The target is the exosome complex exonuclease RRP46 homolog from rice (Oryza sativa subsp. japonica).

Target sequence: MEESRADGRNPNQLRPFSCTRNPLDRAHGSARWAQGDTIVLAAVYGPKPGTRKGENPEKASIEVVWKPMTGQIGKQEKEYEMTLKRTLQSICLLTVHPNTTTSVILQVVGNDGSLLPCAINACCAALVFAGIPLKHLAVAIGCGVLEDGEVILDTNKAEEQQLKSFAHLVFPNSRKSASSKEPNQKEEDSERGLITSITHGVMSEEDYFSCIERGLAASSRISDFMRTTLQKQAPGDV

Starting binder: MEPKIVFTLTIFTKPGIGIKFVHRYIFPGTMSEEELRKFIRRLLKYLGDELKEEDIGWEVDEREVN

Folding the sequences together gives this model.
Amino acid sequence: MEESRADGRNPNQLRPFSCTRNPLDRAHGSARWAQGDTIVLAAVYGPKPGTRKGENPEKASIEVVWKPMTGQIGKQEKEYEMTLKRTLQSICLLTVHPNTTTSVILQVVGNDGSLLPCAINACCAALVFAGIPLKHLAVAIGCGVLEDGEVILDTNKAEEQQLKSFAHLVFPNSRKSASSKEPNQKEEDSERGLITSITHGVMSEEDYFSCIERGLAASSRISDFMRTTLQKQAPGDV
Amino acid sequence: MEPKIVFTLTIFTKPGIGIKFVHRYIFPGTMSEEELRKFIRRLLKYLGDELKEEDIGWEVDEREVN
């Protein structure tokens, strides 16, 4: 009805998602995750006995290495690496394997925007495929803010370069998916809401909360995809 | 030309709560402490029922652009 985005999507429309389970035979678990032309390969190694530096006898350590598509890691990707590490630390059950290190290696294969959300989704899938204990899953989405304040979902690179502001948001995986048709059986969980948010550009308070509301509503669609992907290819199922 | 001032608000759970997160928000203009607390209380509505205002630490950095 209103204007469409340059790639033809409506404001509420996500790009096609795909995930390949364990594409790297030598990793303990791995995932190739794609959101349109944004493609990330995540590999998980460990848990292994911890090194002396950074070792914690009461908790596991999570190390993250971000590998850019080409060349050396830039400032923005270094910030994404740190944000990814903290996000993964918040969802892992670190007390299960104390005095160990789990390494998460992330390779950018293609970048067409919403890169940090794609990275988070890929790493969450890879952690599950590796059998790493988690408190809960997480899903991530990018939101952009148009000049009139309208929010668009899953921003591509051109949009991120032209918009005044955009946000990358992380939510816990929904227990009750949007596709559930059950009677109003509300949740009975103490799950956390918004796990991580990073804004880019100067954003008003109202635009920020609009992104959170829209991202939260859309997160159930990503949660459905993640749940289906993880269940469909579980190893050892007969 | 007047320099533009932007502020980066970083919000996190305090040590000992067992949950750590980072929220980074860049906003125009300054926030009084009262306005910042109001923003945090609004944000808490999205962070889950277990967190309270006293569980939240924050840091504001001023940046001059241009």

Every structure and change in binding described here is a computational prediction rather than an experimental observation.

The first design carries H23S, in the binder's second strand, and predicted affinity stays about the same. His23 rests against target Leu194 and Thr196 and hydrogen-bonds to the backbone and side chain of Ser197. Serine gives up that packing but bonds to target Ser197 and Tyr208, while binder Val22 gains backbone pairing with target Ile195. These changes may offset one another. The starting binder remains the current lead.

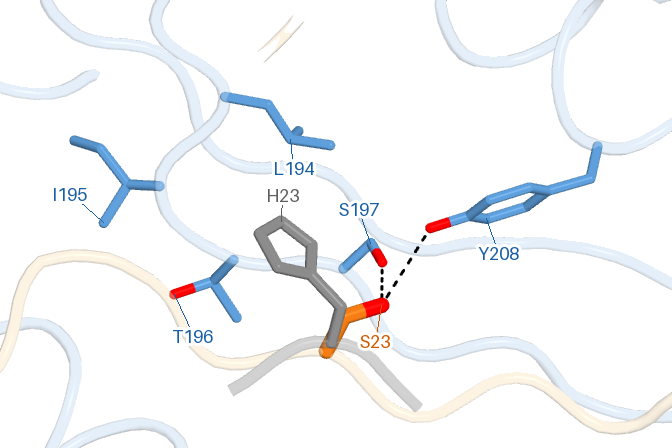
H23S beside target Leu194, Thr196, Ser197 and Tyr208, with the old side chain gray, the new one orange and target residues blue. Only one of the repeated predictions is pictured each time, with dashes for its possible hydrogen bonds; the text goes by what most predictions agree on, which may be fewer bonds.

H23A, at the same position, is computed to be favorable. Alanine loses the histidine's hydrogen bonds and simply sits against target Ser197. Nearby, binder Lys20 reaches target Ser90, binder Phe21 meets target Leu194, and binder Val22 pairs with the backbone of target Ile195. The strand may fit more closely, although serine brings similar neighboring contacts without a benefit. This design becomes the current lead.

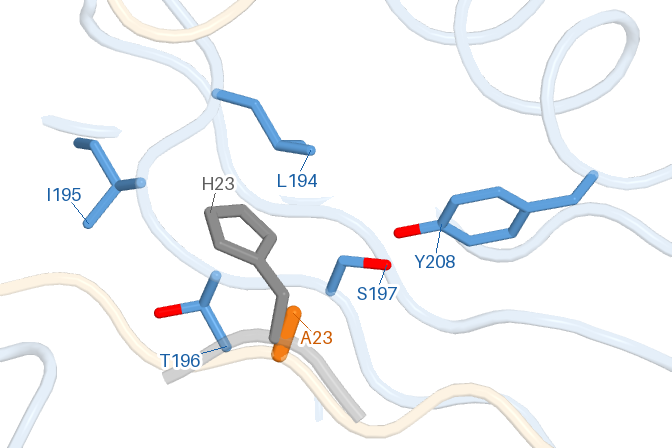
H23A with target Leu194, Ile195, Thr196, Ser197 and Tyr208.

A23G ranks level with the current lead. Without the methyl group, position 23 only grazes target Ser197, but binder Phe21 now packs against target Thr196 and Ser197, which may compensate. Alanine is retained.

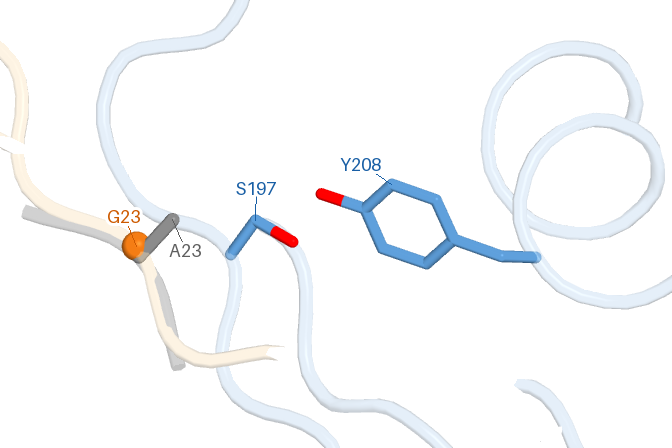
A23G next to target Ser197 and Tyr208.

With Y25W, farther along the strand, predicted affinity falls. Tyr25 lies against target Met203, Ser204 and Tyr208 and hydrogen-bonds to the backbones of Met203 and Glu205. Tryptophan still packs here and keeps the bond to Met203, but loses the one to Glu205. Binder Arg24 also loses its salt bridge to target Glu79 and a hydrogen bond to target Thr199, suggesting that the bulkier ring disturbs its neighbor. Tyr25 stays.

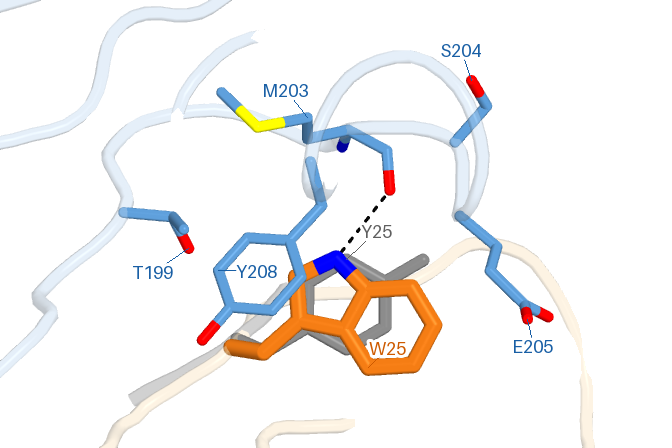
Y25W among target Thr199, Met203, Ser204, Glu205 and Tyr208.

The next design, I26N, ranks worse and is set aside. Ile26 covers target Gly201 and Val202 with its side chain, while its backbone bonds to target Thr199 and Met203. Asparagine preserves those backbone bonds but trades the packing for a hydrogen bond to the Gly201 backbone. That bond may not repay the cost of stripping water from an amide.

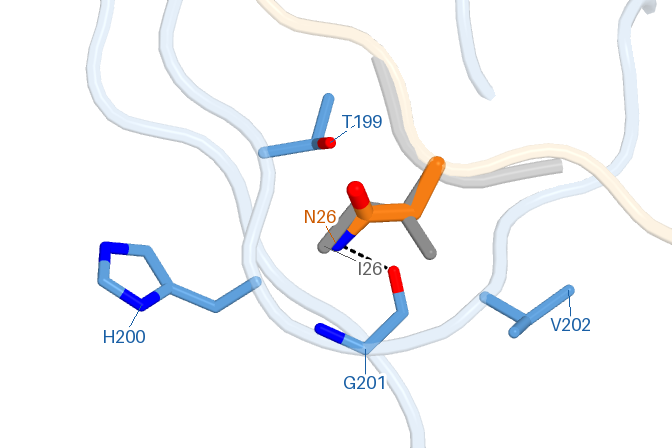
I26N alongside target Thr199, His200, Gly201 and Val202.

I26S is predicted to be tolerated, with no clear gain. Serine also keeps the backbone bonds and gives up the packing on target Gly201 and Val202, so lost hydrophobic contact alone cannot explain the asparagine result. The size or geometry of the amide is a likelier cause. The current lead keeps Ile26.

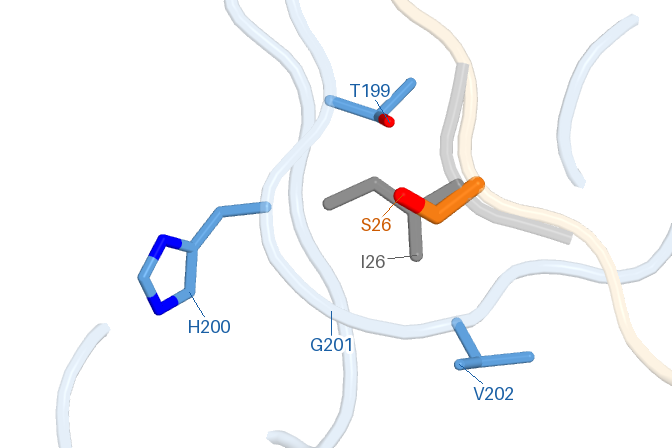
I26S alongside target Thr199, His200, Gly201 and Val202.

Combining I26L, P28F, R42W and G48Y is predicted to be severely damaging. In the current lead, Ile26 and the loop residue Pro28 both touch target Val202, and Gly48 brushes target Gly193. Binder Arg42, in the first helix, forms salt bridges with target Glu205 and Glu206 and leans on Phe209. The mutant cannot be placed reliably on the target, so its contacts are unknown. Lost charge pairing and added bulk are plausible causes, but no single mutation can be blamed. None is kept.

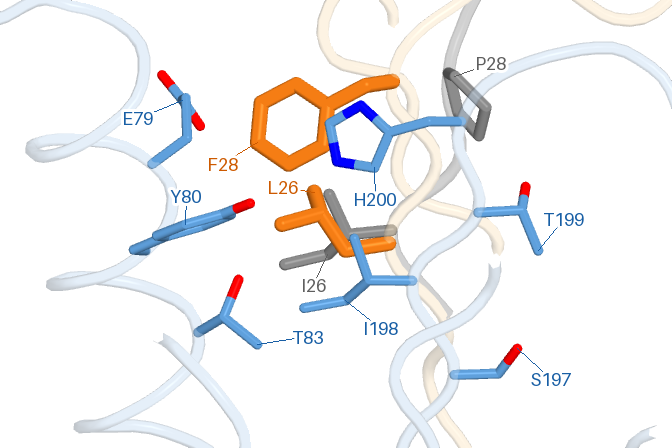
I26L and P28F, with the old binder overlaid on the new pose, near target Glu79, Tyr80, Thr83 and Ser197 through His200.

Predicted affinity rises with V22Y, in the second strand. Val22 touches target Arg86 and Thr196 and pairs with the backbones of Ile195 and Ser197. Tyrosine preserves the pairing and packs against target Met82, Arg86 and Ile198. Its longer, aromatic side chain probably does a better job of spanning the target's helix and strand. This design, with Tyr22 and Ala23, becomes the current lead.

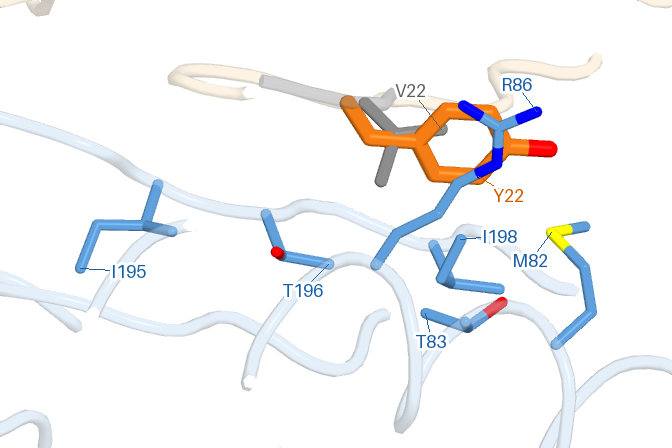
V22Y with target Met82, Arg86, Ile195, Thr196 and Ile198.

A23H, which restores the starting histidine, is computed to be unfavorable. Where alanine touches target Ser197, histidine now hydrogen-bonds to target Glu79, packs against Ile198 and pairs with the backbone from Ser197 to Thr199. The binder shifts, and its Phe21 leaves target Leu194 and Ile195 while its Tyr22 leaves target Met82. This displacement may cost more than the new bonds provide. The current lead is unchanged.

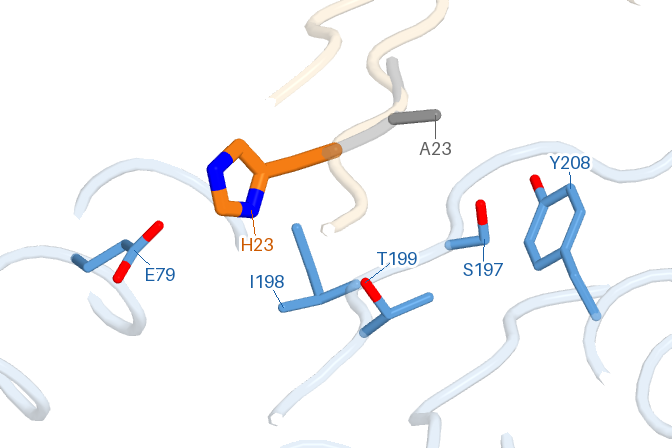
A23H near target Glu79, Ser197, Ile198, Thr199 and Tyr208.

Together, K20R, R24E, G48D and L51I leave predicted affinity essentially unchanged. Binder position 20 remains peripheral, position 51 has no lasting target contact, and Asp48 gains a backbone bond to target Arg192. Binder Glu24 loses the salt bridge to target Glu79 but still pairs with Ser197 and Thr199 and packs against Ile198. The salt bridge may be dispensable, though the other mutations could mask its loss. The set is not carried forward.

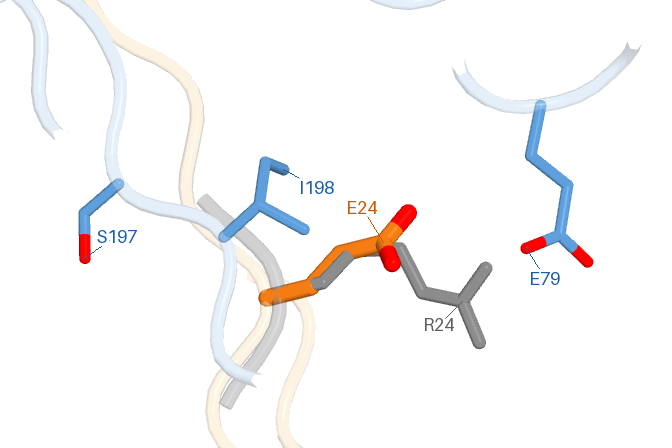
R24E beside target Glu79, Ser197 and Ile198.

L43Y, in the binder's first helix, is computed to be neutral. Leucine contacts target Phe209, whereas tyrosine also reaches target Leu194, Tyr208 and Ile212 and hydrogen-bonds to Tyr208. However, binder Tyr22 loses target Met82, and binder Arg42 loses its salt bridge to target Glu206. Local gains may thus be canceled elsewhere, and Leu43 stays.

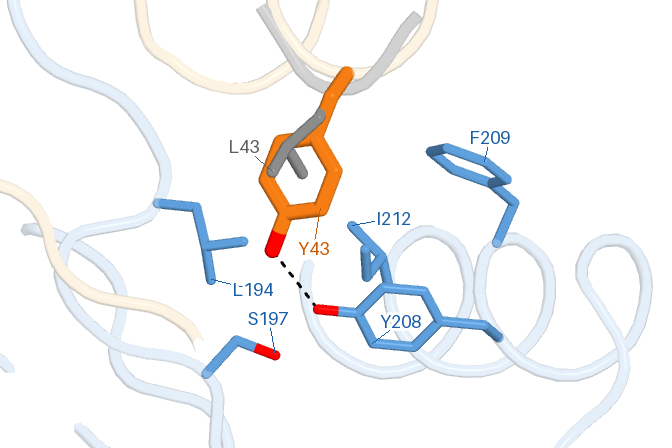
L43Y among target Leu194, Tyr208, Phe209 and Ile212.

A design with K20L, I26T, F27Y and W58Y ranks worse. Threonine keeps the isoleucine's backbone bonds and its packing against target Gly201 and Val202. Binder positions 20 and 27 only skim the target before and after, and position 58, in the third strand, makes no stable contact with it. Elsewhere, binder Val6, Ile19 and Ala23 lose contacts while Lys4 and Phe21 gain some. The contacts do not single out a cause, and the set is dropped.

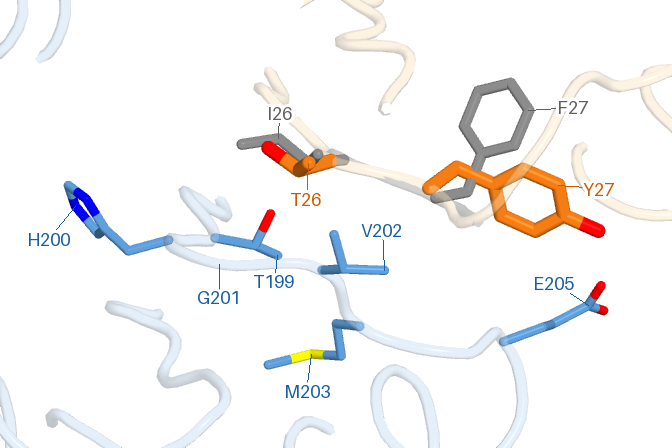
I26T and F27Y near target Thr199, Gly201, Val202, Met203 and Glu205.

The combination of E2P, A23H, F27Y and P28E is predicted to be advantageous and becomes the current lead. Binder position 2 still has no steady target contact, Tyr27 grazes target Val202, and Glu28 keeps the proline's contact with Val202 but not with Ser204. Binder His23 extends the alanine's packing on target Ser197 to Leu194 and Thr196, and hydrogen-bonds to Ser197 as in the starting design. Since A23H alone is unfavorable in the same background, the accompanying mutations appear to change how histidine fits, but their individual roles cannot be separated.

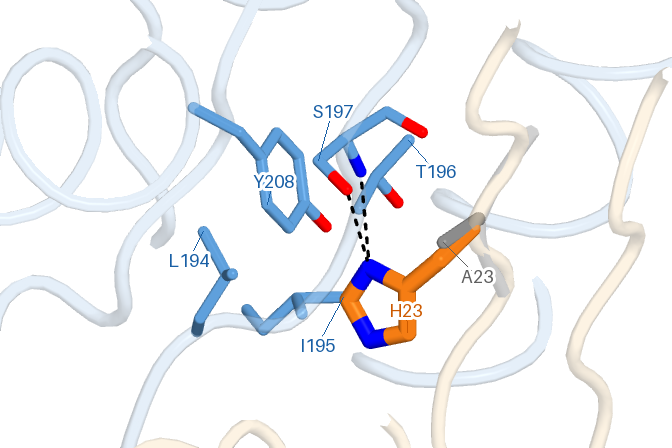
A23H with target Leu194, Ile195, Thr196, Ser197 and Tyr208.

R24E on its own ranks about the same. Again the salt bridge to target Glu79 disappears, while the backbone bonds to target Ser197 and Thr199 and the packing against Ile198 survive. This supports the inference that the position contributes more through strand pairing than through charge. Arg24 is retained.

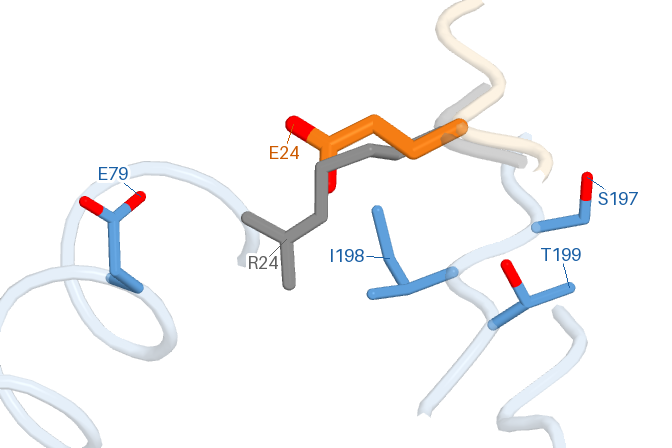
R24E beside target Glu79, Ser197, Ile198 and Thr199.

The best design overall differs from the start by E2P, V22Y, F27Y and P28E, with position 23 back at histidine. It ranks far better than the starting binder, and its interface is predicted with confidence.

Final binder: MPPKIVFTLTIFTKPGIGIKFYHRYIYEGTMSEEELRKFIRRLLKYLGDELKEEDIGWEVDEREVN

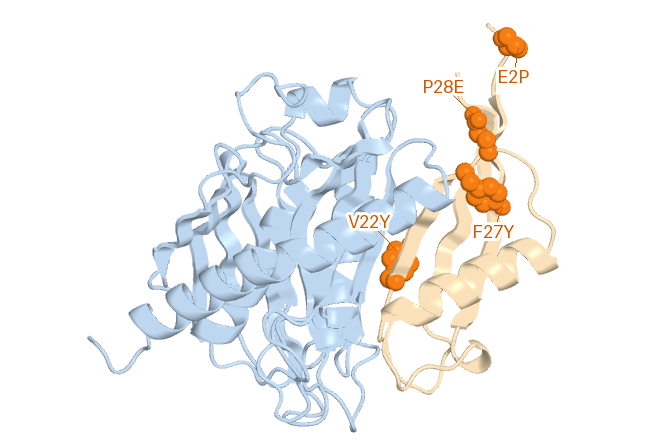
The final complex, with the target pale blue, the binder pale orange and side chains that differ from the start as orange spheres.

The predictions favor a binder whose residues 22 to 26 form a strand, paired through its backbone with the target stretch from Ile195 to Met203. They prefer tyrosine to valine at binder position 22, reaching target Met82, Arg86 and Ile198, and tyrosine to tryptophan at 25, beside target Met203 and Tyr208. Binder position 24 accepts arginine or glutamate, and 26 accepts isoleucine or serine. Position 23 depends on context: alanine and glycine rank alike, while histidine comes out ahead only in the company of Pro2, Tyr27 and Glu28.

The binder's first helix supplies the other main part of the modelled interface. Its Phe39, Leu43, Tyr46 and Leu47 present aromatic and aliphatic side chains to target Leu194, Tyr208, Phe209 and Ile212, and its Arg42 pairs with target Glu205. Of these, only position 43 is varied alone, and it tolerates tyrosine. The predictions argue against tryptophan at 25, asparagine at 26, the K20L, I26T, F27Y and W58Y set, and above all the combination that puts bulky aromatics at 28, 42 and 48 alongside leucine at 26.